# Designing a nanobody against an acyl carrier protein

The target is an acyl carrier protein from Eubacteriales: MDERKLLEIIAEFTNYDADQLEPDMHFVDDLGIDSLDLAQIILSAESEFDVELEEEVADGIETVGDAIELLKAKLEEQE

The starting nanobody, numbered sequentially along its chain, is: QVQLVESGGGLVQPGGSLRLSCAASGSGLRIRFFGWYRQAPGEQRESVASMLSPAYIMYADSVKGRFTISRDNAKNTVALQMNSLKPEDTAVYYCHALTLARGEIQHYWGQGTQVTVSS

Computed backbone of the complex, before any changes:
Amino acid sequence: MDERKLLEIIAEFTNYDADQLEPDMHFVDDLGIDSLDLAQIILSAESEFDVELEEEVADGIETVGDAIELLKAKLEEQE
Amino acid sequence: QVQLVESGGGLVQPGGSLRLSCAASGSGLRIRFFGWYRQAPGEQRESVASMLSPAYIMYADSVKGRFTISRDNAKNTVALQMNSLKPEDTAVYYCHALTLARGEIQHYWGQGTQVTVSS
């Protein structure tokens, strides 16, 4: 899984470069990402990684690290 | 092609309630996000309420505790229950939705419904 691509997607909605994103950063409190931004991140990740994500996936995502682990798990399921 | 149609706007006295509804129609599309936005004359459009999932809902601070967003997946509708309305809630309210089609994010907006809170 290309974690860098996911970080680049997330960074587009923040004032940070992908290199500055750390796993413990919170989408809302640290990065200012609202629900519309998160929806776009999820959909962009679906397109980039050619996966289908259930809507409940958003319920478990608070941090950058959560997003990375969730995408990893989804890709392993499909392989 | 998705079409969004809002309904339920109108004139109401301060302290009153209104329920807005947004019906999504179209072929073969799966809505991945619903949002309600509003725009008062001379103001920028602002987010009011949004739903990424039933457990992931956000509200503008100015409406929190007074407005409730809800969804009916069987009918592809989203609603905004607006209670304890104030004159500052006067605006055109817009429904917003996202889909993913052929690898591209598609944004859809309704035409808007007027809400007027006045004596």

All structures and binding effects described here are computed predictions, and none has been measured.

## 1. Y56T in CDR2

Up, down or flat: how does Y56T affect predicted binding? Down.

The binder's Tyr56 lies against the target's Ser35, Leu38 and Ala58, whereas threonine only grazes target Ala58 and Asp59. The short side chain probably cannot cover the surface that the ring does. Tyrosine stays.

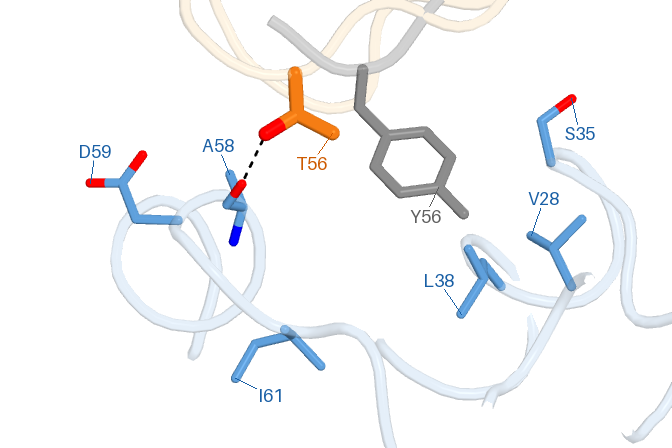
Y56T near target Ser35, Leu38 and Ala58, with the old side chain gray, the new one orange and target residues blue. These views use one predicted model apiece and draw its polar contacts as dashes; a bond that most other predictions lack is treated as absent in the text.

## 2. F33Q in CDR1

Does F33Q make the nanobody a weaker predicted binder? Yes, far weaker.

The binder's Phe33 rests on a helical patch formed by target Ser35, Leu36 and Ala39. With glutamine, the complex cannot be modelled reliably, so its new contacts are unknown. A polar amide is plausibly a poor match for this largely nonpolar patch. Phenylalanine stays.

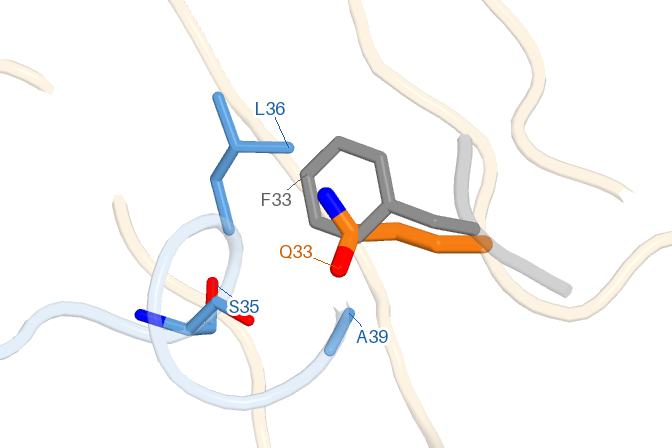
F33Q with target Ser35, Leu36 and Ala39.

## 3. R32V in CDR1 and L100T in CDR3

Do R32V and L100T together strengthen, weaken or preserve binding? They weaken it greatly, by this estimate.

The binder's Arg32 touches target Leu43, forms a salt bridge with Glu46 and hydrogen-bonds to the Leu53 backbone. The binder's Leu100 meets target Leu43 and Glu46. Both smaller residues keep only Leu43. The binder's Arg30 takes over the salt bridge, apparently without making up the loss. The two effects cannot be separated, and neither replacement is kept.

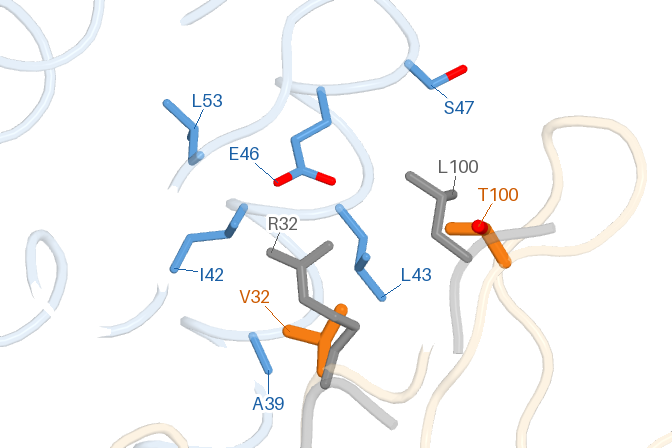
R32V and L100T near target Leu43, Glu46 and Leu53.

## 4. R32G in CDR1 and Y56S in CDR2

Which way does predicted binding move with R32G and Y56S? Sharply down.

No dependable model of the complex emerges. Glycine has no side chain to pair with target Glu46, and serine lacks the ring that covers target Leu38 and Ala58. Either loss, or both, could be responsible, and the pair is discarded.

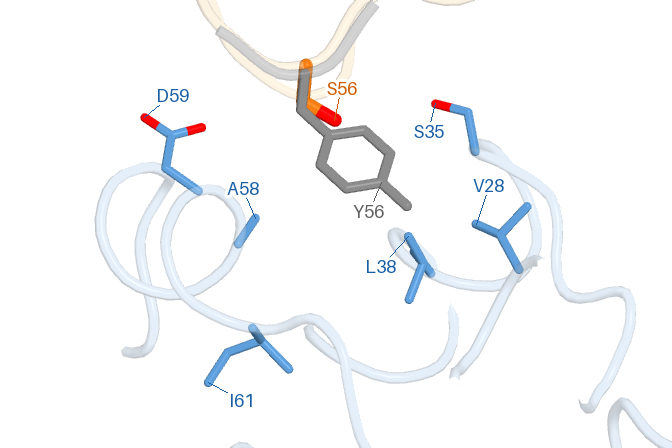
Y56S near target Ser35, Leu38 and Ala58.

## 5. S53F in CDR2 and I105V in CDR3

Is the design with S53F and I105V expected to bind more weakly? Yes, much more weakly.

The binder's Ser53 touches target Glu55 and hydrogen-bonds to Asp59. Phenylalanine, which has no hydroxyl, sits against target Glu54 instead. At binder position 105, valine keeps isoleucine's contact with target Leu43 but loses Gln40. The binder's Arg32 also loses its bond to the target's Leu53 backbone. The cost cannot be assigned to one replacement, and both are dropped.

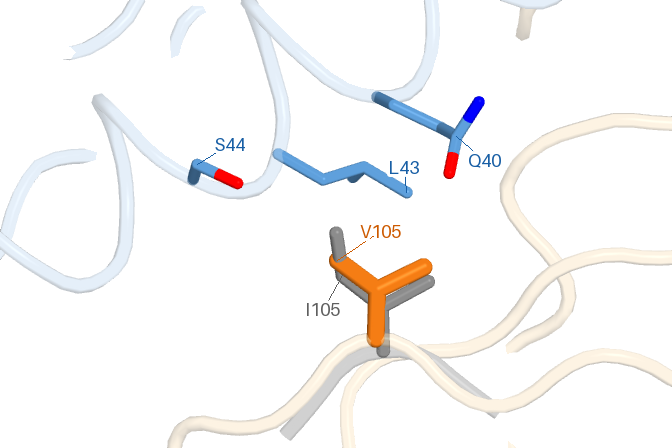
I105V with target Gln40, Leu43 and Ser44.

## 6. Y56Q in CDR2

What is the best estimate of the effect of Y56Q on binding? It is predicted to weaken it.

Glutamine reaches the backbone of target Ile61 with a hydrogen bond, but gives up tyrosine's contacts with target Ser35, Leu38 and Ala58. A polar bond alone seems a poor substitute for a ring lying across this surface. Tyrosine remains.

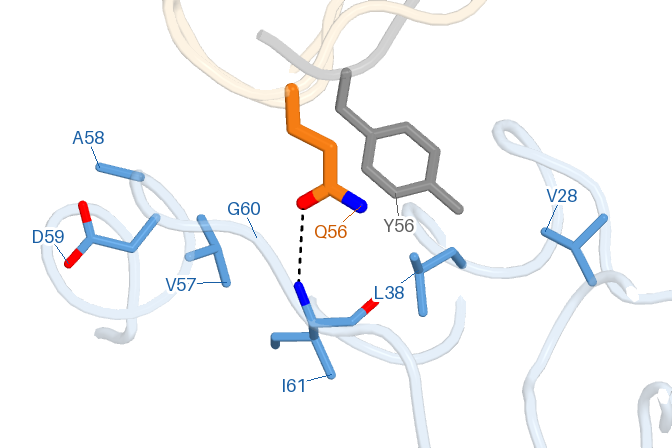
Y56Q near target Leu38, Ala58 and Ile61.

## 7. M58D in CDR2

Does M58D send predicted binding up, send it down or leave it flat? It sends it up.

The binder's Met58 leans on target Asp34 and Ser35. Aspartate instead hydrogen-bonds to both the side chain and the backbone of target Ser35, which apparently outweighs having the negative charge of Asp34 nearby. Other contacts shift too: the binder's Arg32 and Leu52 reach target Ile42, and Arg32 bonds to the target's Glu54 backbone. M58D is carried forward in the best design so far.

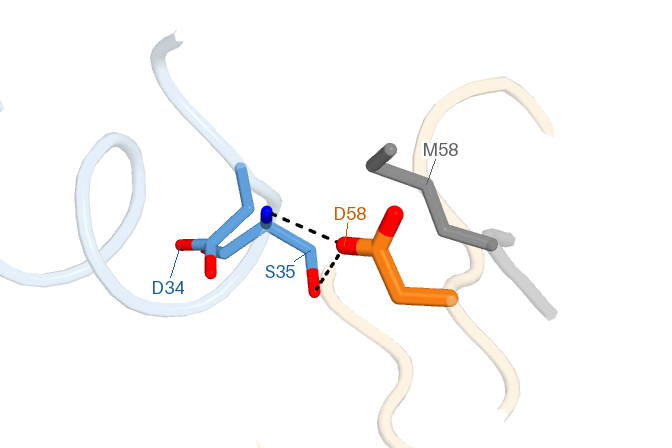
M58D with target Asp34 and Ser35.

## 8. Y56L in CDR2 and G103N in CDR3

Might Y56L and G103N together weaken binding? Yes, the prediction is far weaker.

In the best design so far, Tyr56 contacts target Val28, Leu38 and Ala58 and hydrogen-bonds to the Ile61 backbone. Leucine retains only Ala58. The binder's Gly103 bonds to target Ser47 through its backbone, and asparagine still bonds to that serine. The lost ring is the likelier cause, though this design does not isolate it. Neither replacement is kept.

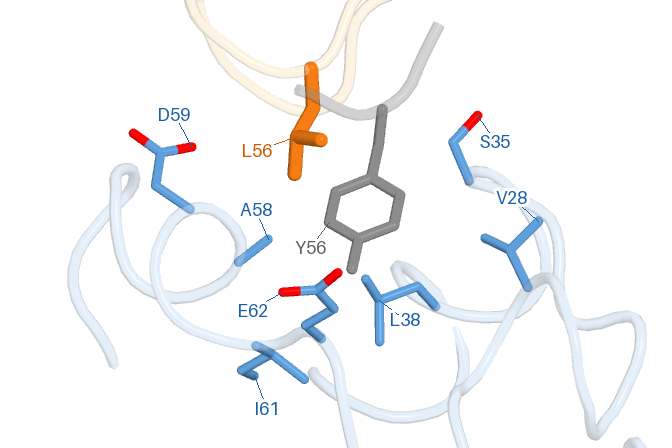
Y56L near target Val28, Leu38, Ala58 and Ile61.

## 9. L98Y in CDR3

Would L98Y strengthen, weaken or preserve binding? It weakens it severely, by this estimate.

The binder's Leu98 fits against Leu36, Gln40 and Leu43 along one face of a target helix. With tyrosine, the nanobody's placement becomes uncertain. The longer, rigid side chain may crowd a site that suits leucine, but there are no reliable contacts to confirm this. Leucine stays.

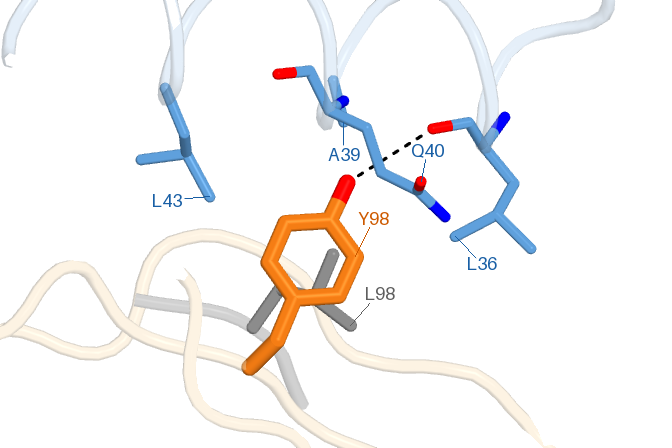
L98Y near target Leu36, Gln40 and Leu43.

## 10. Y56M in CDR2

Up, down or flat: what does Y56M do to predicted binding? Down.

Methionine touches target Ser35 but loses tyrosine's contacts with target Val28, Leu38 and Ala58, along with the bond to the Ile61 backbone. Being long and hydrophobic does not seem to be enough here. A broad, flat ring appears to matter, and tyrosine stays.

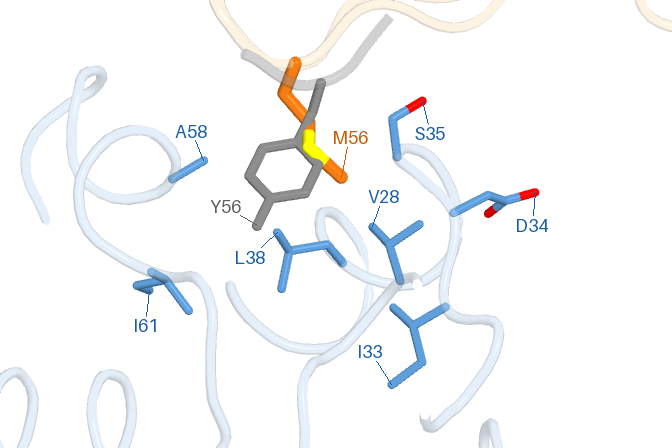
Y56M near target Val28, Ser35, Leu38 and Ile61.

## 11. G103Y in CDR3

Does G103Y leave the nanobody a weaker binder? No, it is predicted to be about equivalent.

Tyrosine preserves glycine's backbone hydrogen bond to target Ser47, settles against that residue and adds a bond to target Asp50. The position evidently has room, but the contacts do not explain why the additions bring no clear gain. The best design so far keeps glycine.

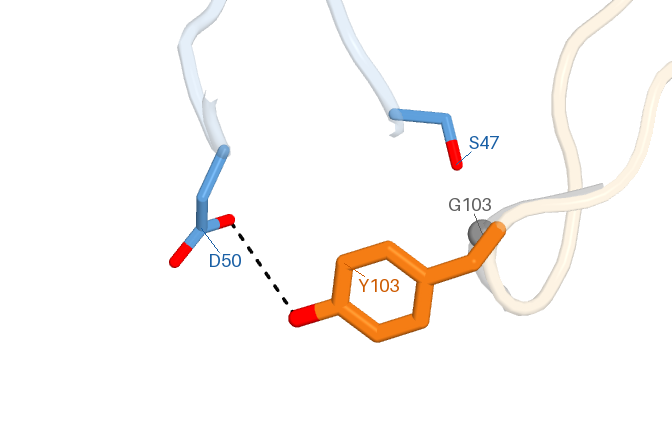
G103Y with target Ser47 and Asp50.

## 12. F33I in CDR1 and I105F in CDR3

What is the likely effect of F33I and I105F together? They weaken binding, by this estimate.

Like the residues they replace, the binder's Ile33 meets target Ser35, Leu36 and Ala39, and its Phe105 meets target Gln40 and Leu43. Nearby, binder Ser50 loses its bond to target Ser35, and binder Leu98 loses target Leu36. Changed shapes may disturb the fit even when the partners are the same. Neither replacement can be singled out, and both are dropped.

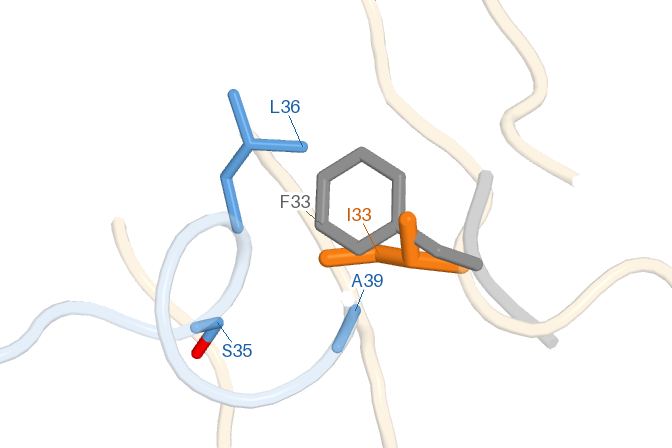
F33I with target Ser35, Leu36 and Ala39.

## 13. Y56W in CDR2

Where does Y56W take predicted binding: up, down or nowhere? Up.

Tryptophan keeps tyrosine's contacts with target Val28, Leu38 and Ala58 and extends to Phe27, Asp34 and Ser35. It hydrogen-bonds to the target backbone at Ala58 as well as Ile61. The larger ring system seems to supply both broad coverage and polar bonding, a combination that threonine, glutamine and methionine do not achieve. Y56W joins M58D in the best design so far.

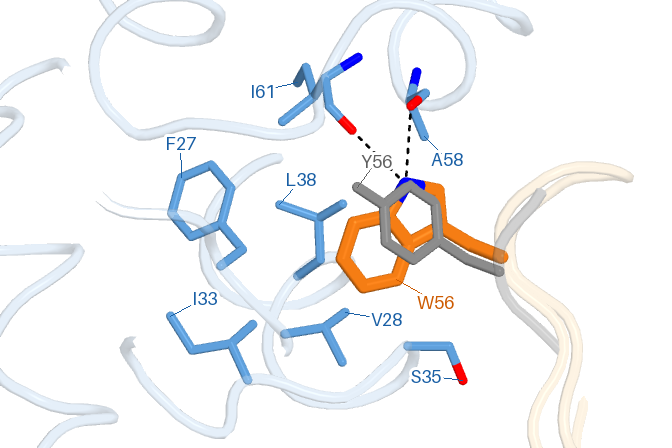
Y56W near target Phe27, Val28, Leu38, Ala58 and Ile61.

## 14. P54K and A55K in CDR2

Do P54K and A55K make for a weaker binder? No, a stronger one, according to the prediction.

The contacts hardly change. The binder's Pro54 just brushes target Asp59, and Lys54 brushes Asp59 and Glu56. The binder's Lys55, like alanine, rests against target Asp59 and bonds to it through its own backbone. No new salt bridge appears, so the gain may come from general attraction to this acidic surface, or from freeing the loop of proline. Neither lysine can take the credit alone, and both are carried forward.

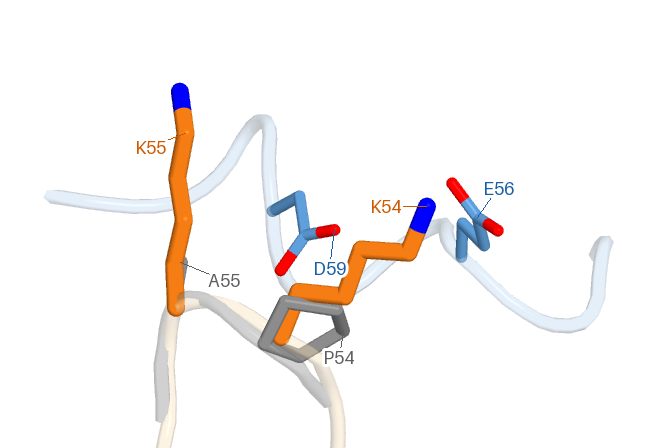
P54K and A55K near target Glu56 and Asp59.

## 15. L52T in CDR2

Is L52T estimated to strengthen, weaken or preserve binding? It roughly preserves it.

The binder's Leu52 lies against target Leu38, Ala39 and Ala58. Of these, threonine keeps only Ala39, but it adds hydrogen bonds to target Ser35. Meanwhile, the binder's Ser50 and Asp58 lose their bonds to that serine's side chain. The gains and losses appear to cancel, and leucine is retained.

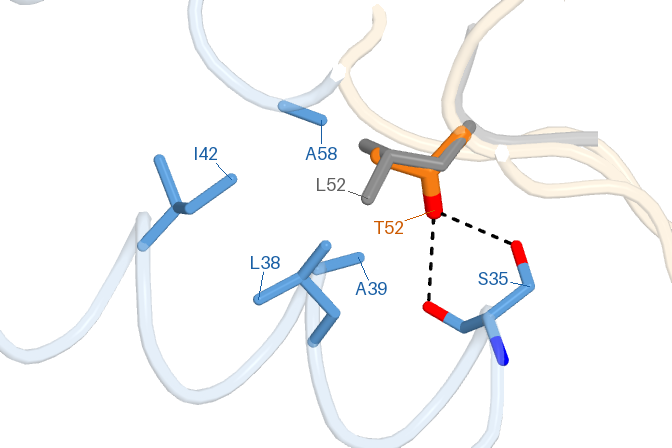
L52T near target Ser35, Leu38, Ala39 and Ala58.

## 16. S53Y in CDR2

Up, down or flat: how does predicted binding respond to S53Y? Far down.

Tyrosine gives up serine's hydrogen bond to target Asp59, lies against target Glu55 and Ala58, and bonds to the target's Leu53 backbone. The binder's Arg32 loses its own bonds to the target backbone at Leu53 and Glu54, plus its contact with Ile42. The ring seems to intrude on the arginine's site, echoing the design that contains S53F. Serine stays.

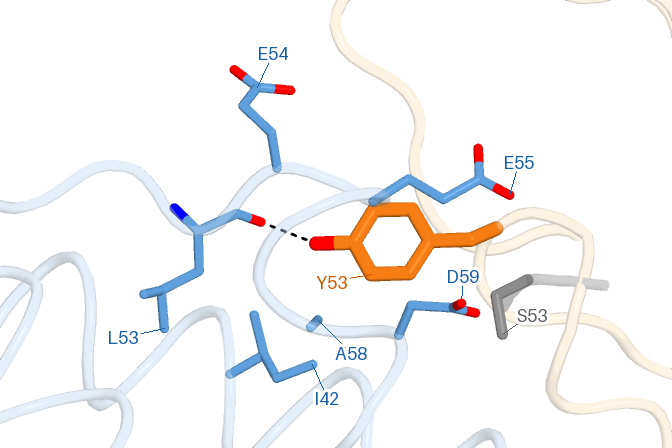
S53Y near target Leu53, Glu55, Ala58 and Asp59.

## The best design and what this target wants

The best design overall carries P54K, A55K, Y56W and M58D, all in CDR2. Its complex is modelled with confidence, and its predicted binding is far better than that of the starting nanobody.

Its sequence is: QVQLVESGGGLVQPGGSLRLSCAASGSGLRIRFFGWYRQAPGEQRESVASMLSKKWIDYADSVKGRFTISRDNAKNTVALQMNSLKPEDTAVYYCHALTLARGEIQHYWGQGTQVTVSS

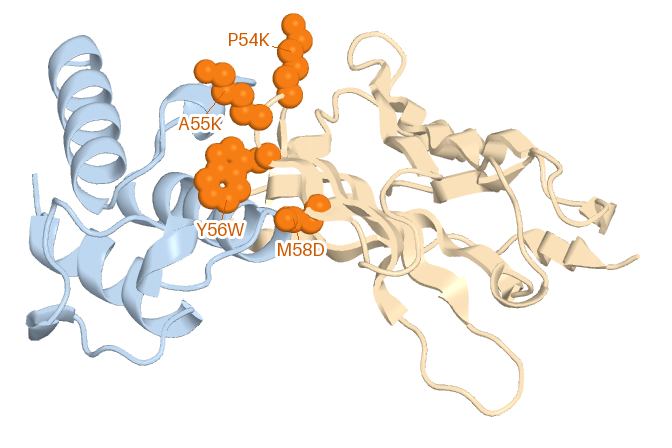
The whole final complex, with the target pale blue, the binder pale orange and the side chains that differ from the start as orange spheres.

The predictions favor hydrophobic side chains along the target helix that runs from Ser35 to Ser47, particularly the binder's Phe33 and Leu98, with Leu100 and Ile105 alongside. They also favor keeping binder Arg32, which links target Glu46 to the backbone of the following loop, although it is only ever replaced in combination with another residue.

In CDR2, they favor a large aromatic at position 56, with tryptophan the best tried, to cover target Phe27, Val28, Leu38 and Ala58. Aspartate at binder position 58 suits target Ser35, while a small serine at 53 and the lysine pair at 54 and 55 suit the acidic surface around target Asp59. The binder tolerates threonine at 52 and tyrosine at 103 without clear benefit.

The predictions argue against nonaromatic residues at binder position 56, glutamine at 33, tyrosine at 98 and bulky rings at 53. A new contact is best judged together with the neighboring contacts it displaces.